Scientist: A tryptophan sits in a loop of this target, a chitin-binding type-2 domain-containing protein from Thermomonosporaceae, and a nanobody is modelled against it.

The target is: MHTTLSKLTATAAAAVALTSLYPAAAHAGQAVRSFVYKGQTCEDHSYDRTASYHCWAGPPDAQMYQTQARCSDGSYKHGNYEWYTSKYFSLVSCPPGTSVTWSRPEPQYD

The starting nanobody is: QVQLVESGGGLVQAGGSLRLSCAASGSTLRLYPTGWYRQAPGKQRELVAAITRKGKIIYADSVKGRFTLSRDNAKNTVYLQMNSLKPEDTAVYYCNVQKDGSYWGQGTQVTVSS

The predicted pose of the binder on its target:
């Protein structure tokens, strides 16, 4: 009698060239997972040359956040500011012919 | 409920200036985070300038030094002075208030011709 169903735990490597606390969309039966960074609760929505985050909770001393990215040409880019109460994403694109090598949503402390 | 009415949009040549106004009713703007968003065709709506709850004024990098956000509490109105306008500033501009939710005006079109 078999009473246990083994679930495969996928070792999700990020298929996107972005640093994340959780693997993006690699697990069967799961949507994109939230992660915590500097007291923020966020999702990574990055694609192509665009670093993109949606944060809906932040540390008590910040009302806004801004996505920041480093591009493969060595440049730093700053995206739009967003409120933690906003449905809109904070995002920034690296120049054509380059890629995002690192990004994160940074809290804007009051 | 909160009602927001934007005005002051229009067509202007590059290098020109416009002043947007957002008159509020049903809420006191001084008490809540307030700002301006814009949306160009094919792009996500983005924050342009905002006043936080603690009164800090934040500008998008692309407009810093050219745009000035101000508030007249007696008129319950927030303004966006836009100087040195560029074609890439062309968008619908929306006033926004963050109270117990996000409140929006109908928007005002700004078109900057070369």
């Amino acid at each position: 009698m078999h009473t246990t169903l083994s679930k495969l735990t996928a070792t999700a490597a990020a298929a996107v060239a972005l640093t994340s606390l959780y693997p993006a969309a690699a697990h069967a039966g799961q949507a994109v997972r939230s992660f915590v960074y500097k007291g923020q609760t966020c999702e990574d929505h990055s694609y192509d040359r665009t670093a993109s985050y949606h944060c809906w909770a932040g540390p008590p001393d910040a009302q806004m956040y801004q996505t920041q990215a480093r591009c493969s040409d060595g440049s730093y880019k700053h995206g739009n500011y967003e409120w933690y109460t906003s449905k809109y994403f904070s995002l920034v694109s690296c120049p054509p012919g380059t890629s995002v090598t690192w990004s994160r949503p940074e809290p804007q402390y009051d | 409920q909160v009602q927001l009415v934007e005005s002051g949009g229009g067509l202007v040549q590059a290098g020109g200036s416009l002043r947007l106004s957002c008159a509020a009713s049903g809420s006191t703007l001084r008490l809540y985070p307030t700002g301006w968003y814009r949306q160009a065709p094919g792009k996500q709506r983005e924050l342009v300038a905002a006043i936080t709850r603690k009164g800090k004024i934040i500008y998008a990098d692309s407009v810093k030094g050219r745009f000035t956000l101000s508030r007249d509490n007696a008129k319950n109105t927030v303004y966006l002075q836009m100087n040195s306008l560029k074609p890439e500033d062309t968008a619908v501009y929306y006033c926004n208030v963050q109270k117990d939710g996000s409140y929006w005006g109908q928007g005002t079109q700004v078109t900057v011709s070369s």

Colleague: That is the target's Trp83, near its Met64, Tyr81 and Glu82. Numbering runs sequentially along each chain, without an antibody scheme. Every structure is computed, and every outcome comes from comparing predicted interfaces rather than from measurement.

Scientist: In CDR2, the backbone of Arg53 hydrogen-bonds to target Gln63. Could R53T cost the binder some grip?

Colleague: No, the predicted grip stays about the same, so the template, our best design so far, is unchanged. Thr53 keeps the backbone bond and adds side-chain bonding and packing with Gln63, while binder Leu47 reaches target Trp83. These additions bring no evident benefit.

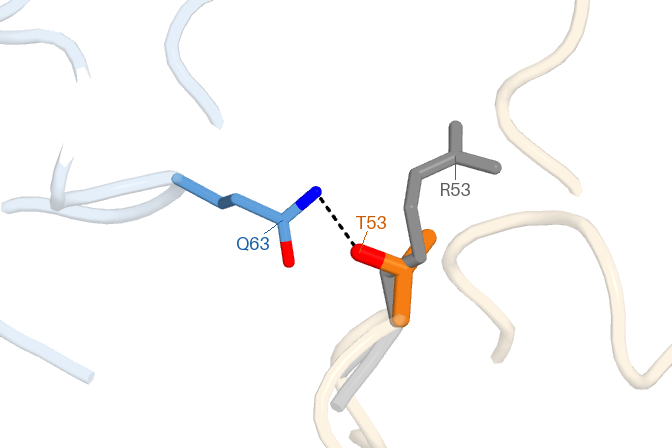
R53T beside target Gln63, with the old side chain gray, the new one orange and target residues blue. Throughout, dashed lines are the polar contacts of just the one model drawn; a bond that most other predictions lack is treated as absent in the text.

Scientist: Ala50, also in CDR2, rests against target Trp83. Would A50S make binding worse or better?

Colleague: Worse, by prediction, and the complex cannot be placed reliably. Perhaps a hydroxyl is poorly accommodated where a methyl met the ring.

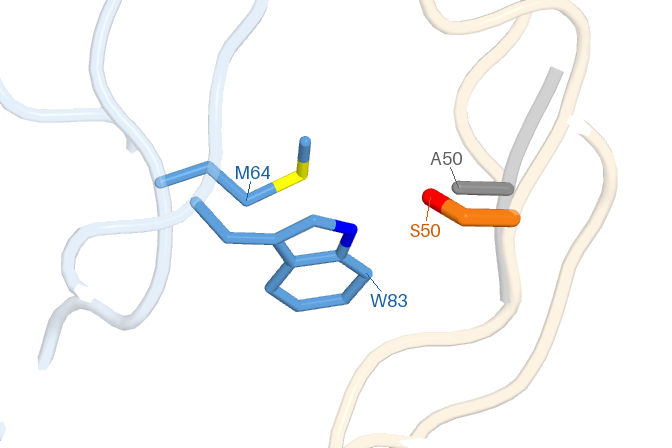
A50S with target Met64 and Trp83.

Scientist: Next come P33Y, Y59N, N96Y and Q98L. Pro33 in CDR1 and Gln98 in CDR3 lie against target Trp83, and Gln98 hydrogen-bonds to target Thr85. Tyr59 and Asn96 graze target Tyr81 and Trp83, respectively. Does this undermine the template?

Colleague: Yes, predicted binding falls sharply, with no dependable pose. Tyrosines might crowd Trp83, and leucine cannot make the Thr85 bond, but the effects are inseparable.

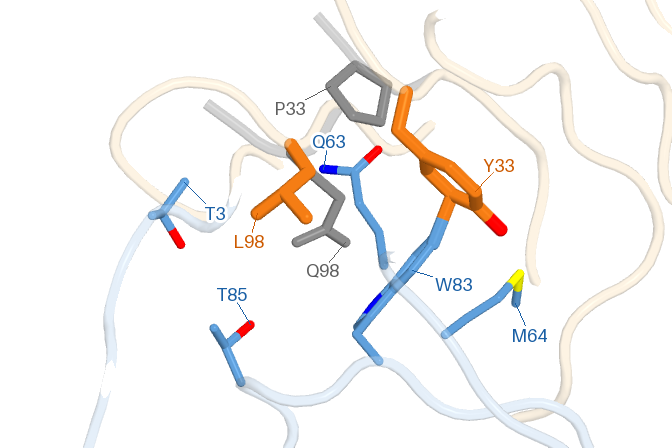
Q98L and P33Y with target Gln63, Met64, Trp83 and Thr85.

Scientist: Does Q98A alone, removing the amide that bonds to target Thr85 beside Trp83, enhance affinity?

Colleague: No, predicted affinity is diminished and the pose uncertain. Alanine probably offers too little reach and no polar partner for Thr85.

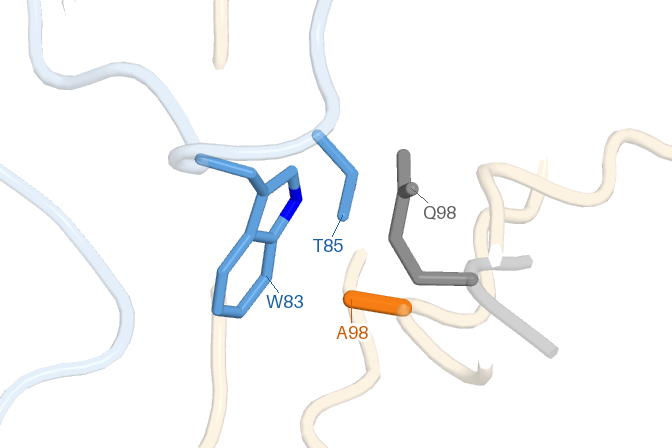
Q98A with target Trp83 and Thr85.

Scientist: Take I51T, T52I, R53K and Y59F. Thr52 touches target Trp83 and hydrogen-bonds to target Asp110, while Ile51 brushes Trp83. Arg53 has its backbone bond, and Tyr59 its glancing contact. Does this design bind more tightly?

Colleague: No, less tightly in the prediction. With several changes and no trustworthy pose, the cause stays open.

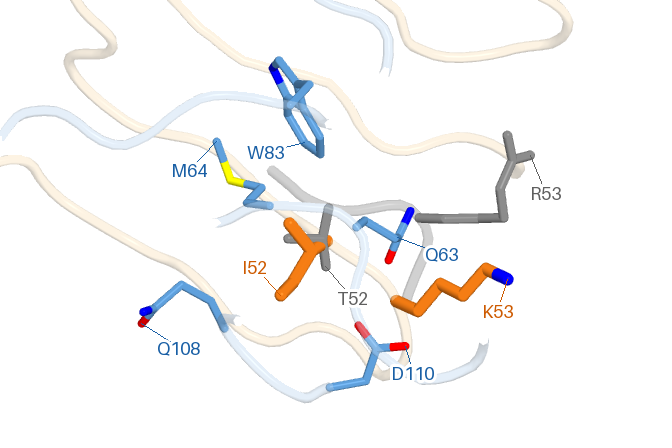
T52I and R53K with target Gln63, Met64, Trp83 and Asp110.

Scientist: Is T52E, replacing that hydroxyl bonded to target Asp110, an improvement?

Colleague: No, a predicted regression, without a settled pose. A carboxylate beside Asp110 would plausibly be repelled.

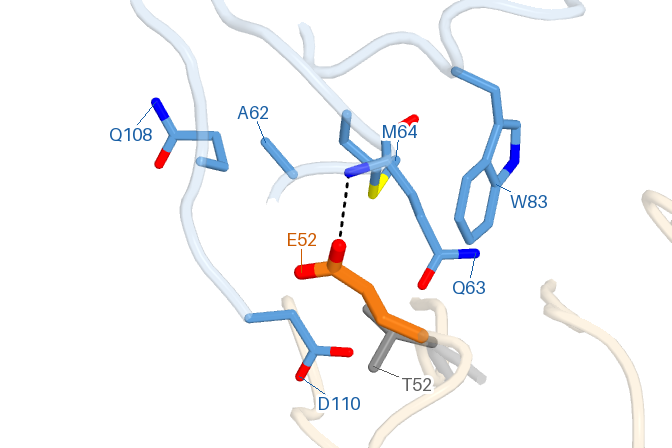
T52E with target Gln63, Met64, Trp83 and Asp110.

Scientist: Could P33Q, replacing the proline against target Trp83, cost some grip?

Colleague: Yes, the predicted grip loosens, and the placement becomes unreliable. There may be too little room for a longer side chain.

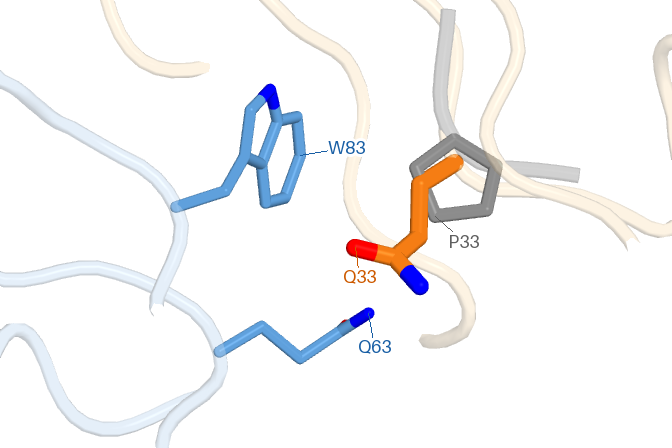
P33Q with target Gln63 and Trp83.

Scientist: Back at Thr52, between target Trp83 and Asp110, would T52V be worse or better?

Colleague: Neither, as modelled, so the template stays. Val52 loses the hydrogen bond but nestles against target Met64 and Trp83. Binder Arg53 gains a salt bridge to Asp110 and a bond to the backbone of target Pro60. These may compensate, and valine preserves threonine's shape.

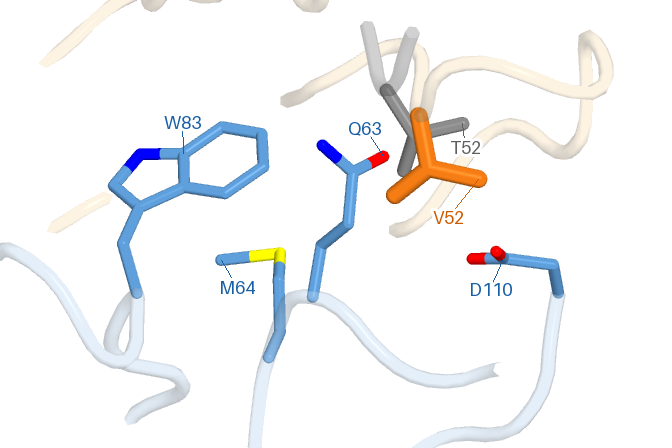
T52V with target Gln63, Met64, Trp83 and Asp110.

Scientist: Ile58 in CDR2 leans on target Met64 and Tyr81. Does I58N undermine what the template does well?

Colleague: No, it builds on it: predicted binding improves, and this becomes the template. Asn58 touches the same residues, so the contacts don't explain the gain.

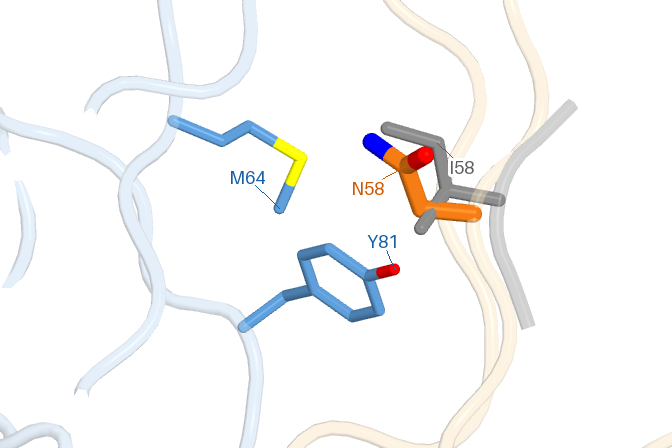
I58N with target Met64 and Tyr81.

Scientist: Now P33S, A50G, R53V and K54L. In this template, Pro33 meets target Trp83, Ala50 meets target Met64 and Trp83, and Arg53 and Lys54 meet target Gln63 and Asp110, respectively. Is affinity enhanced?

Colleague: No, predicted affinity is greatly diminished, and no pose is convincing. Losing Ala50's methyl or the positive charge near Asp110 could contribute, though neither is isolated.

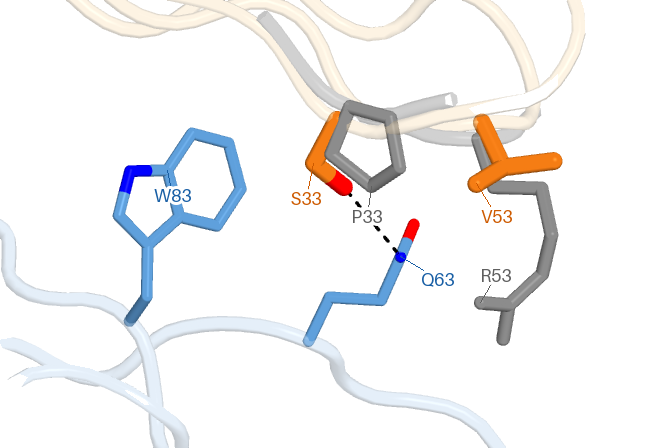
P33S and R53V with target Gln63 and Trp83.

Scientist: Consider T52N, R53Q, N58Y and Q98T. On the target, Thr52 contacts Met64, Trp83 and Asp110; Arg53, Gln63; Asn58, Met64 and Tyr81; and Gln98, Trp83 and Thr85. Does this design bind more tightly?

Colleague: No, far less tightly by prediction, with the pose unresolved. Disturbing so much of the interface together may leave too little to anchor it.

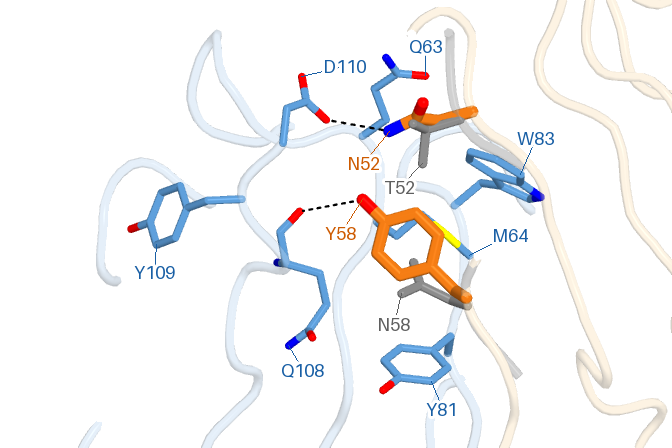
N58Y and T52N with target Met64, Tyr81, Trp83 and Asp110.

Scientist: What about P33I, T34D, I51K and Y59S? Pro33 rests on target Trp83, Thr34 and Ile51 only skim it, and Tyr59 skims target Tyr81. Is that an improvement?

Colleague: No, a predicted regression. Ile33 has no stable target contact, Asp34 now presses on Trp83, and Lys51 and Ser59 remain peripheral. A carboxylate may be a poor replacement for proline against that ring, though any substitution could share the blame.

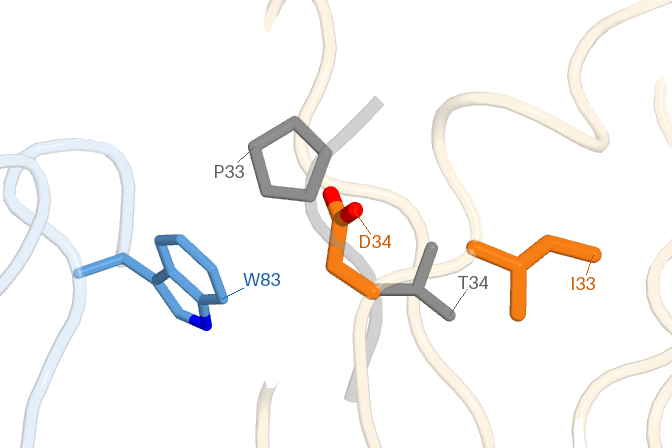
P33I and T34D beside target Trp83, with the old binder laid onto the new pose.

Scientist: T52N, R53E, K54R and N58M all alter CDR2. The outgoing Thr52 and Lys54 touch target Asp110, Arg53 target Gln63, and Asn58 target Met64 and Tyr81. Could this cost some grip?

Colleague: Yes, the predicted grip loosens greatly, leaving no credible pose. Added negative charge near Asp110 is one possible cause among several.

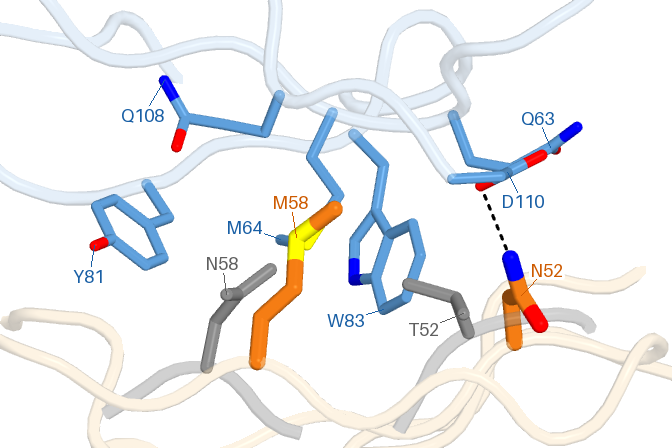
T52N and N58M with target Met64, Tyr81, Trp83 and Asp110.

Scientist: Then P33G, R53K, K99R and D100G. Pro33 sits against target Trp83 and Arg53 against target Gln63, while Lys99 and Asp100 in CDR3 make no lasting target contact. Worse or better?

Colleague: Far better, by prediction, and this becomes the template. Gly33 only grazes Gln63 and Trp83, Lys53 keeps arginine's contacts, and Arg99 and Gly100 stay clear. Binder Tyr37 gains contact with Trp83 and Thr52 with Gln63, while Asn58 leaves target Met64. Removing proline may let Trp83 settle against the framework, or the glycines may relax the loops, but no substitution earns individual credit.

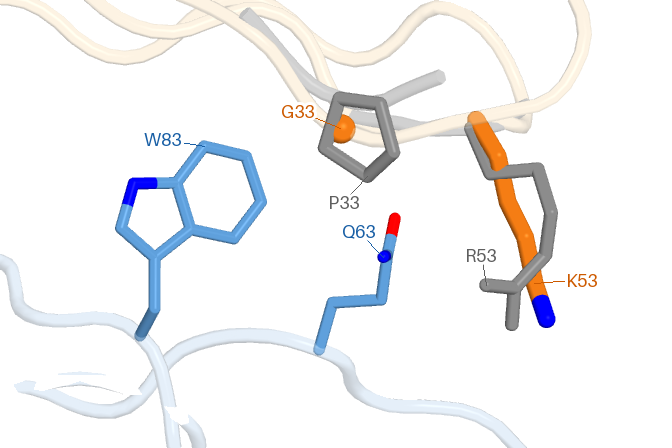
R53K and P33G with target Gln63 and Trp83.

Scientist: Next are T52Y, Y59M, Q98N and G101T. On the target, Thr52 touches Gln63 and Met64 and bonds to Asp110, while Gln98 touches Trp83 and bonds to Thr85. Tyr59 brushes target Tyr81, and Gly101 brushes Thr85. Does this undermine the template?

Colleague: Yes, predicted binding weakens. Tyr52 extends to target Gln108 and Tyr109 but loses the Asp110 hydrogen bond. Asn98 keeps glutamine's contacts, and Met59 and Thr101 remain marginal. Binder Lys54 gains a salt bridge to target Asp61, and the backbones of Lys54 and Lys56 bond to Asp110. More contacts evidently don't ensure a better fit; the bulky ring may displace CDR2.

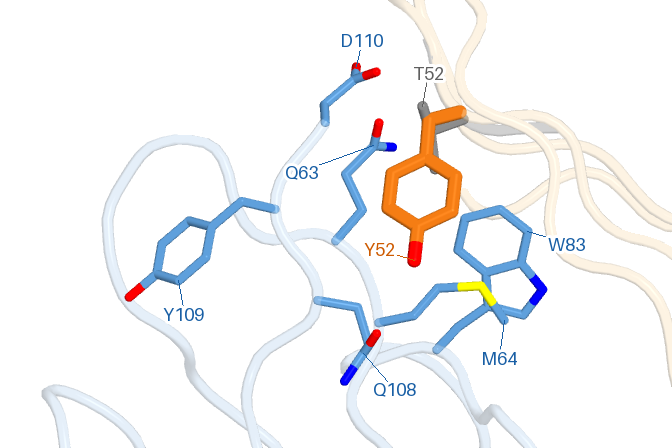
T52Y with target Gln63, Met64, Gln108, Tyr109 and Asp110.

Scientist: Gly33 lightly touches target Gln63 and Trp83. Does G33R enhance affinity?

Colleague: No, predicted affinity drops steeply, and the pose is no longer reliable. As with glutamine, a long side chain probably crowds this spot.

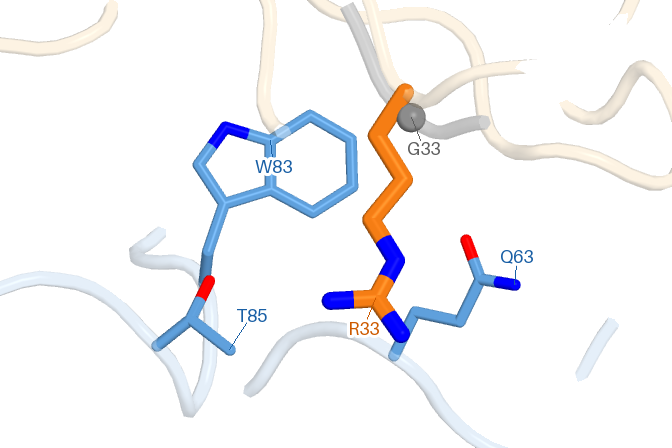
G33R with target Gln63, Trp83 and Thr85.

Scientist: Which design is best overall?

Colleague: The one carrying I58N with P33G, R53K, K99R and D100G. It is predicted to bind far better than the start, with a confidently modelled interface.

Its sequence is: QVQLVESGGGLVQAGGSLRLSCAASGSTLRLYGTGWYRQAPGKQRELVAAITKKGKINYADSVKGRFTLSRDNAKNTVYLQMNSLKPEDTAVYYCNVQRGGSYWGQGTQVTVSS

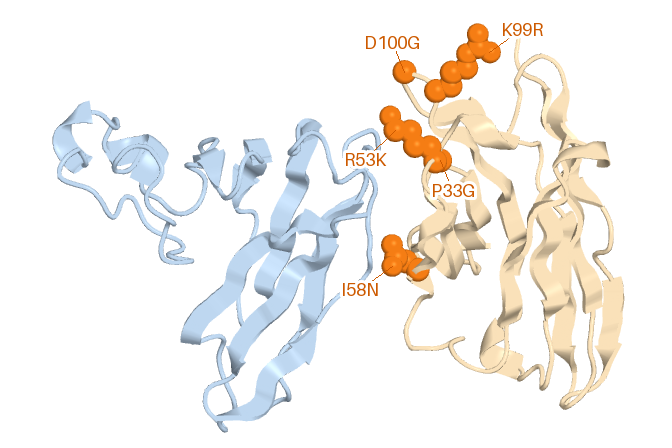
The final complex, with the target pale blue, the binder pale orange and side chains that differ from the start as orange spheres.

Scientist: So what does this target want from a binder?

Colleague: The predictions favor a close fit around target Trp83, provided by binder Tyr37, a small nonpolar Ala50, and Gln98, whose amide also bonds to target Thr85. Position 33 does best as glycine, though that was only seen alongside other substitutions.

In CDR2, they favor a compact, branched threonine or valine at 52, and asparagine over isoleucine at 58, beside target Tyr81. Position 53 bonds to target Gln63 through its backbone and accepts some variety. Binder Lys54 meets target Asp110, and Lys56 bonds to the backbone of target Tyr109.

The framework contributes too, although these positions were never varied. Binder Tyr37 bonds to target Glu82 and binder Asp61 to target His78, Leu47 meets target Tyr81, and Tyr37, Arg45 and Trp104 surround target Tyr88.

The predictions argue against long side chains at 33, a hydroxyl at 50, negative charge at 52 and stripping the amide from 98.